The starting design is a 71-residue helical minibinder, and its target is a TerB family tellurite resistance protein from Winogradskyella, or possibly one domain of it.

Target: MSEELLTRLGCLFYAIAKADNNLSFHEYFKLTEILEKHWQHIGETNIAYIKSKFNTLQENNAAAAACFNAFLEFLHQYPNLFDDEFKTLILKTANEIAYAYAKINKSELNFMARLSLEFKK

Starting design: SEEDEIFLEVLIDIYYFNKDKMDEDDLEKIYNQIEDEVDELEEDDDEDDEDVQELLSKGYTVLKKIKKKLA

The binder's first helix lies along the target: I6, F7, V10 and I14 cover a surface that includes target L109, M112, A113 and L117, while F17 and N18 reach target K92, N95, E96 and Y99. The second helix rests against target I104. Binder E9 forms a salt bridge with target K120, and E37 and E40 pair with target K106.

Every structure and binding effect here is a computer prediction, not a measurement. All mutations are in the binder, and each round is compared with the current lead, the best design so far.

## Round 1: F7L and V10I

Q: F7 packs against target N105, K106 and L109, and V10 against target M112 and A113. If F7L and V10I were made, would binding suffer?

A: Yes, binding is predicted to suffer, and no reliable pose emerges. Leucine lacks the broad aromatic face and isoleucine may crowd its site, but either could be responsible.

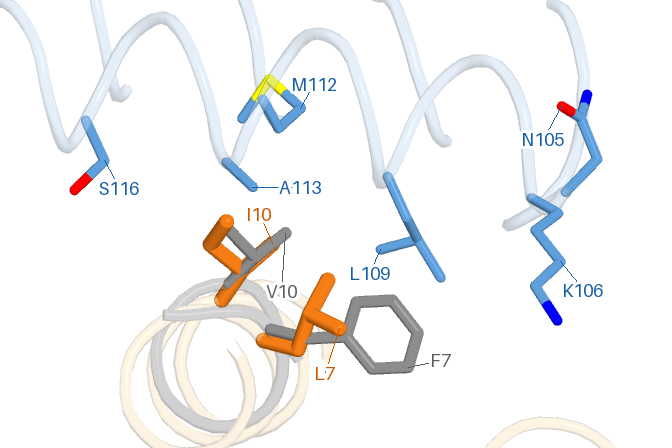
V10I and F7L near target N105, K106, L109, M112 and A113, with old side chains gray, new ones orange and target residues blue. Each close-up shows one of several predicted models, with close polar atoms joined by dashes; only those that persist from model to model count as bonds in the text.

## Round 2: F7Q

Q: Would F7Q alone, replacing the ring that rests on target N105, K106 and L109, make binding worse or better?

A: Far worse, by prediction, with the binder's placement left uncertain. A polar amide is probably a poor substitute for a ring covering leucine and the nonpolar stem of lysine.

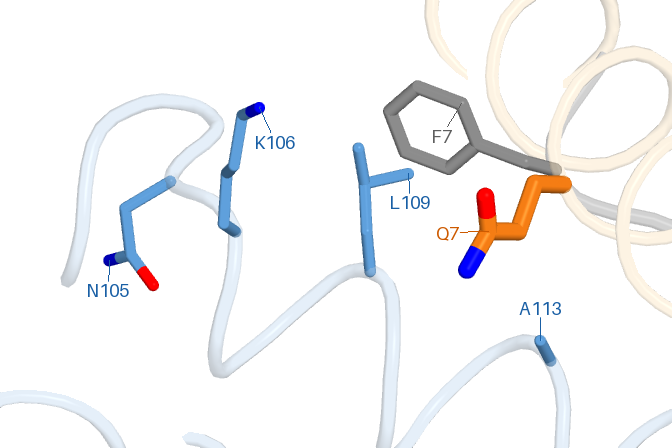
F7Q beside target N105, K106, L109 and A113.

## Round 3: L11A and N18H

Q: L11 only grazes target I104 and L109, while N18 packs against target E96 and Y99. Is the interaction likely to be reinforced by L11A and N18H?

A: No, it is likely to be badly undermined, and the model finds no convincing complex. Histidine may be too bulky here, or alanine may leave a gap beneath the interface.

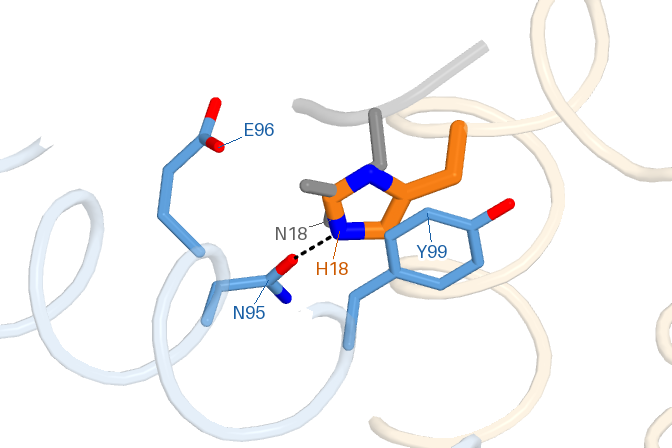
N18H beside target N95, E96 and Y99.

## Round 4: N18M and E37T

Q: N18 sits against target E96 and Y99, and E37 pairs with target K106. Would binding suffer under N18M and E37T?

A: Yes, predicted binding suffers greatly, with no dependable pose. Methionine gives up a small polar group and threonine cannot form a salt bridge, and both losses could matter.

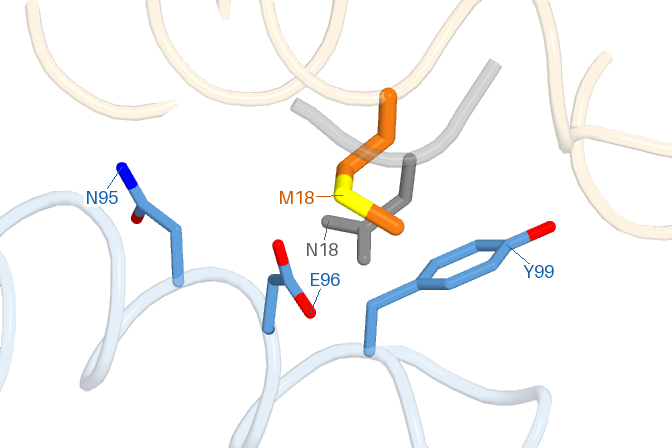
N18M near target N95, E96 and Y99.

## Round 5: I6P and N18D

Q: I6 lies on target A113, L117 and K120, and N18 on target E96 and Y99. Would I6P with N18D make a worse binder or a better one?

A: A much worse one in the model, which cannot place it with confidence. Proline tends to break helices, and aspartate would put a negative charge beside target E96. Either is a plausible cause.

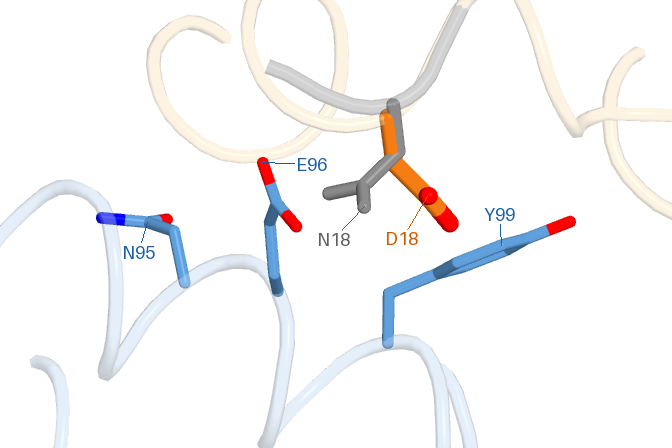
N18D, laid onto the earlier design's pose, near target N95, E96 and Y99.

## Round 6: F17Y and D44E

Q: F17 packs against target K92 and N95, while D44 has no lasting contact with the target. Are F17Y and D44E likely to reinforce the interaction?

A: Yes, it is likely reinforced, and this becomes the current lead. Y17 keeps the same partners, E44 stays off the target, and V10 gains packing on target L109. A hydroxyl may suit the polar surroundings of position 17, but the contacts do not reveal which mutation helps.

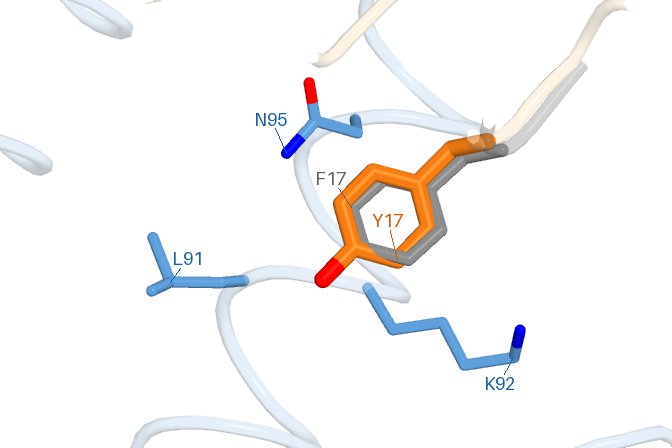
F17Y beside target L91, K92 and N95.

## Round 7: F7L and M22L

Q: F7 covers target N105, K106 and L109, and M22, in a loop, leans on target Y99. If both became leucine, would binding suffer?

A: Yes, a large loss is predicted, and the pose becomes unreliable. F7L has now appeared in two unfavorable pairs, which casts suspicion on losing the ring without clearing M22L.

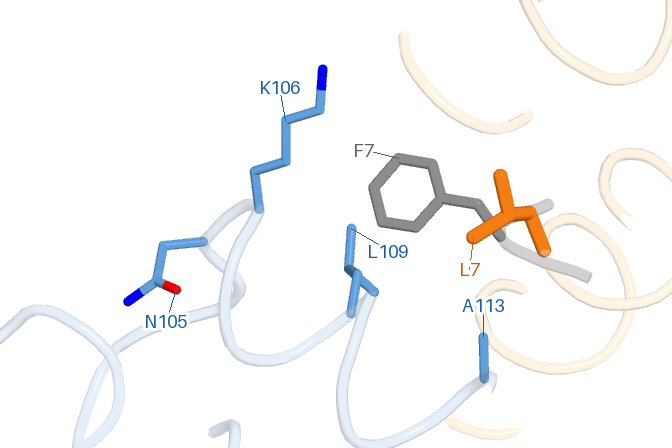
F7L near target N105, K106, L109 and A113.

## Round 8: I30L

Q: I30, on the second helix, packs against target I104. Hypothetically, would I30L make binding worse or better?

A: Neither, as predicted binding is about the same, so the lead stays. L30 still meets target I104, although V10 loses target L109 and Q33 loses target I104. Either isomer seems able to supply this hydrophobic contact.

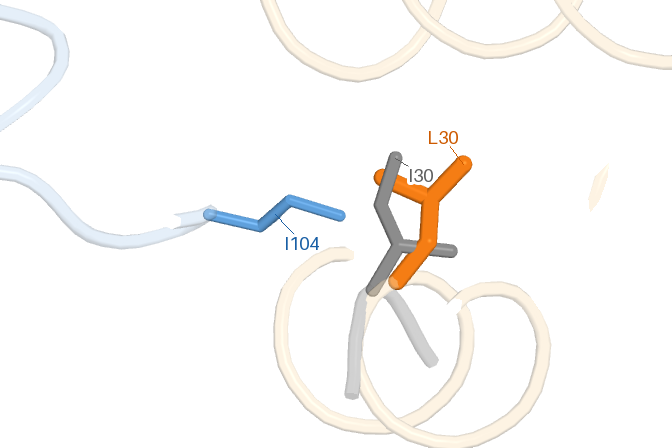
I30L beside target I104.

## Round 9: E2Y and D13L

Q: In the current lead, E2 just brushes target L117, and D13 target N95. Is the interaction likely to be reinforced by E2Y and D13L?

A: No, it is likely to be severely undermined, with no trustworthy pose. Such faint contacts do not explain the drop, though losing two acids may matter against this lysine-rich face.

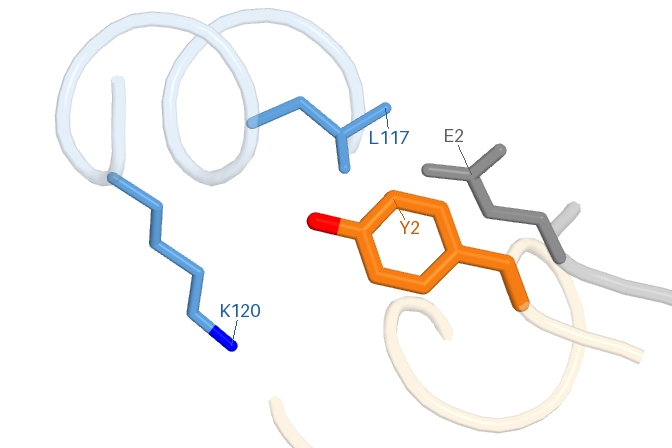
E2Y near target L117 and K120.

## Round 10: E9K

Q: E9 forms a salt bridge with target K120. If E9K were made, would binding suffer?

A: Yes, it is predicted to suffer heavily, and the binder no longer settles into a clear position. The likely reason is that reversing the charge turns attraction to target K120 into repulsion.

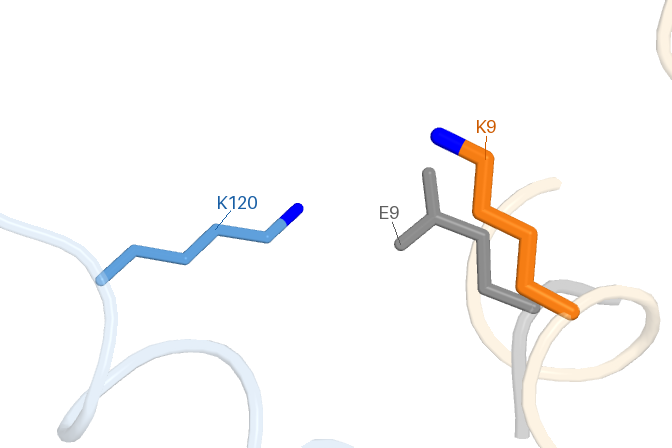
E9K beside target K120.

## Round 11: F7R and Y17K

Q: F7 rests on target N105, K106 and L109, and Y17 on target K92 and N95. Would F7R and Y17K make binding worse or better?

A: Far worse, according to the prediction, which yields no credible pose. Each mutation removes a ring and puts a positive charge near a target lysine, so both probably hurt.

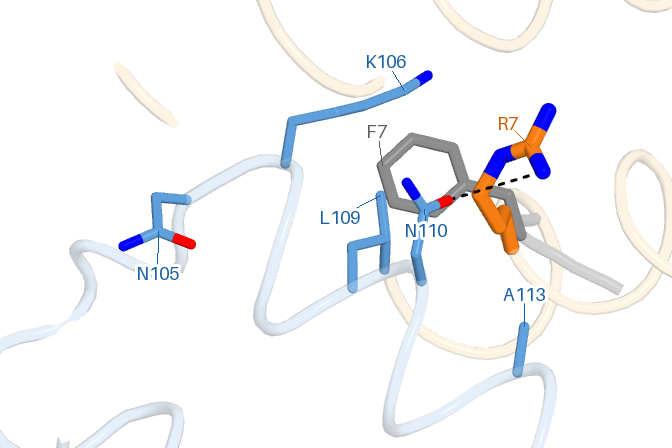
F7R near target N105, K106, L109, N110 and A113.

## Round 12: I14M

Q: In the current lead, I14 packs only against target L109. Is I14M likely to reinforce the interaction?

A: Yes, it is likely reinforced by a wide margin, giving a new lead. M14 keeps target L109 and also reaches target N95, A98 and Y99. V10 gains a backbone hydrogen bond with target N95 but loses target L109 and A113, and N18 loses its hydrogen bond to the backbone of target N95. Long, flexible methionine appears to fill space that branched isoleucine cannot.

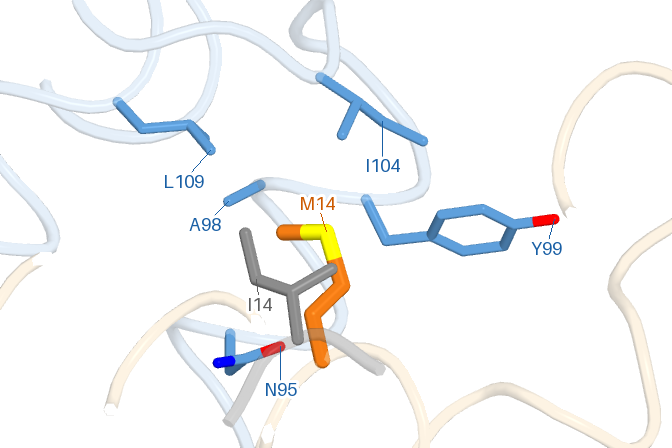
I14M among target N95, A98, Y99, I104 and L109.

## Round 13: F7Y and Q33M

Q: F7 contacts target N105, K106 and L109, and Q33 target I104 and N105. Would binding suffer with F7Y and Q33M?

A: Yes, predicted binding suffers. Y7 packs on target L109 and A113 and hydrogen-bonds to target N110, while M33 meets target I104 and L109. Other contacts appear, including a salt bridge from D26 to target K103, but M14 loses target N95 and A98, and D4 loses its salt bridge to target K106. Keeping a ring at 7 may be what preserves a pose, though the pair seems to disturb the fit.

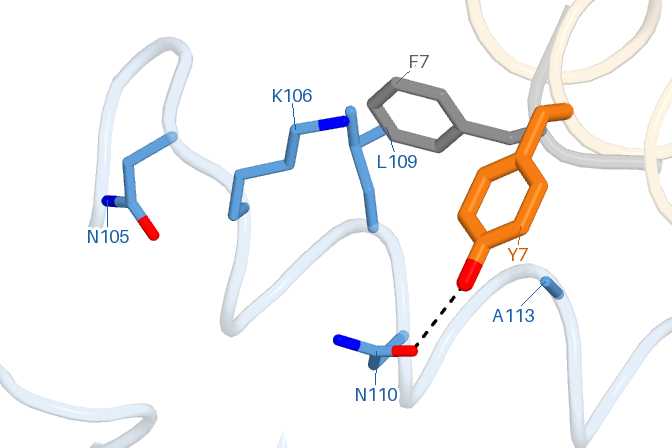
F7Y beside target N105, K106, L109, N110 and A113.

## Round 14: D13A and K29E

Q: D13 lightly touches target N95, and K29 skims target I104. Would D13A and K29E make this binder worse or better?

A: Worse, in the model. A13 remains at the fringe of target N95, E29 packs on target I104, and N18 gains a hydrogen bond to target N95, while F7 loses target N105. These small shifts offer no clear explanation.

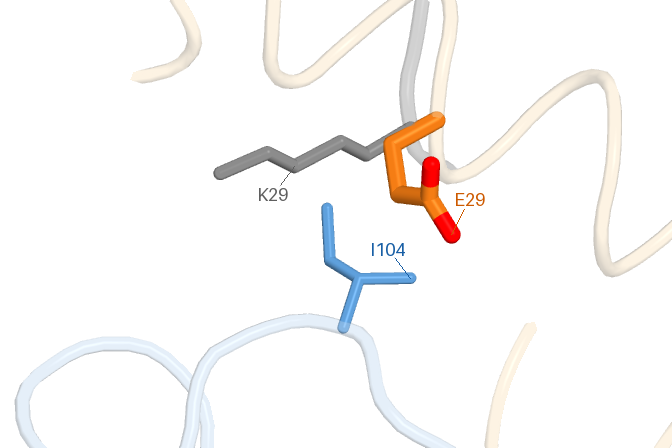
K29E beside target I104.

## Round 15: D23L

Q: D23, in the loop after the first helix, makes no steady contact with the target. Is D23L likely to reinforce the interaction?

A: No, it is likely undermined. L23 makes a backbone hydrogen bond with target Y99, and contacts shuffle elsewhere: M14 trades packing on target N95 for a backbone hydrogen bond, V10 loses its own bond to that residue, and Q33 loses target N105. Aspartate often caps the start of a helix, so its loss may unsettle the binder's second helix.

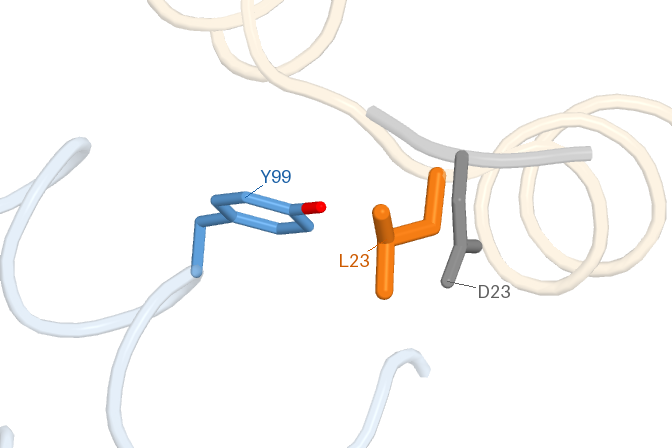
D23L near target Y99.

## Round 16: I6V and T61I

Q: I6 packs against target A113, L117 and K120, while T61, on the third helix, stays clear of the target. If I6V and T61I were made, would binding suffer?

A: No, it is predicted to hold steady, and the lead is unchanged. V6 keeps the same partners and I61 remains out of contact. The smaller branched side chain seems sufficient at position 6.

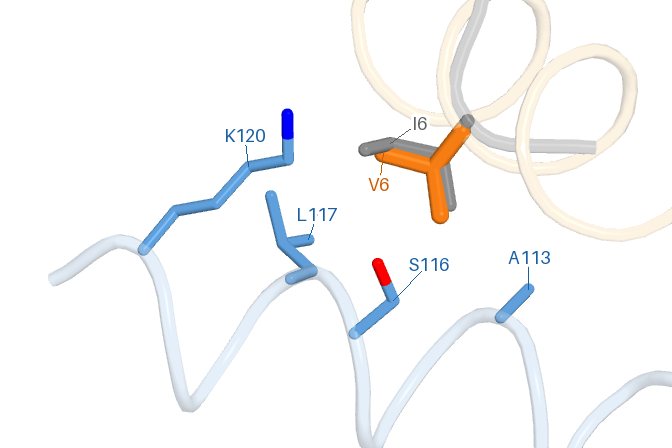
I6V beside target A113, S116, L117 and K120.

## Round 17: Q33M and E37A

Q: Q33 lies against target I104 and N105, and E37 pairs with target K106. Would Q33M and E37A make binding worse or better?

A: Worse, by prediction. M33 again shifts to target I104 and L109, and A37 loses touch with the target. V10, L11 and M14 gain some packing, but D4 loses its salt bridge to target K106, and F7 loses target N105 and K106. A looser hold around that lysine probably outweighs the gains, though neither mutation is tested alone.

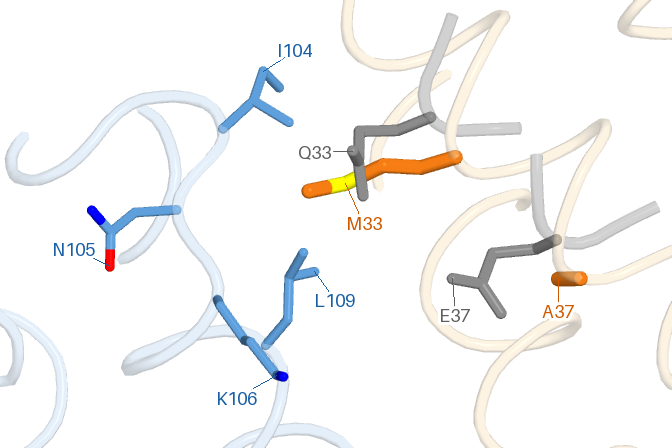
Q33M and E37A near target I104, N105, K106 and L109.

## Round 18: I6V and I30L

Q: I6 rests on target A113, L117 and K120, and I30 on target I104. Are I6V and I30L together likely to reinforce the interaction?

A: Yes, it is likely reinforced, and both are carried forward. V6 adds target S116 and L30 keeps target I104, while M14 gains target I104 and N18 hydrogen-bonds to target N95. Both mutations appeared earlier in neutral rounds, I30L before M14 was present, so the gain may reflect a closer fit that depends on the combination.

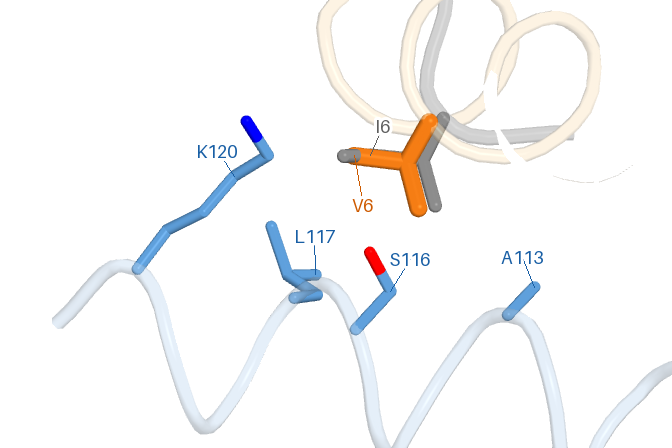
I6V against target A113, S116, L117 and K120.

## The resulting design

The best design overall comes from round 18 and carries I6V, I14M, F17Y, I30L and D44E. It is predicted to bind far better than the start, with a confidently modelled interface.

Final design: SEEDEVFLEVLIDMYYYNKDKMDEDDLEKLYNQIEDEVDELEEEDDEDDEDVQELLSKGYTVLKKIKKKLA

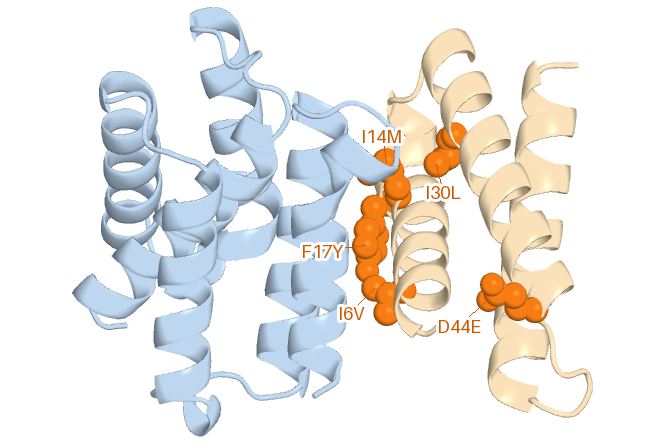
The whole final complex, with the target pale blue, the binder pale orange and side chains that differ from the start as orange spheres.

## What this target wants

The predictions favor a helix with a well-fitted nonpolar face. The clearest gain is methionine at binder position 14, spanning target N95, A98, Y99, I104 and L109. Phenylalanine is favored at 7, against target N105, K106 and L109, since every variant replacing it fares worse. Compact branched side chains suit 6 and 10, near target L117 and M112 respectively, and leucine or isoleucine at 30 covers target I104. An aromatic ring suits 17, beside target K92 and N95, with tyrosine possibly preferred.

Around this core, the predictions favor acids facing the target's lysines: E9 for target K120, and D4, E37 and E40 for target K106. They also favor keeping D23 in the loop and, on evidence from paired mutations only, N18 and Q33.

The clearest things to avoid are a positive charge at 9, glutamine in place of the ring at 7, and leucine at 23. Proline in the first helix and added hydrophobic bulk at the interface's edges also look unfavorable, though neither is tested alone.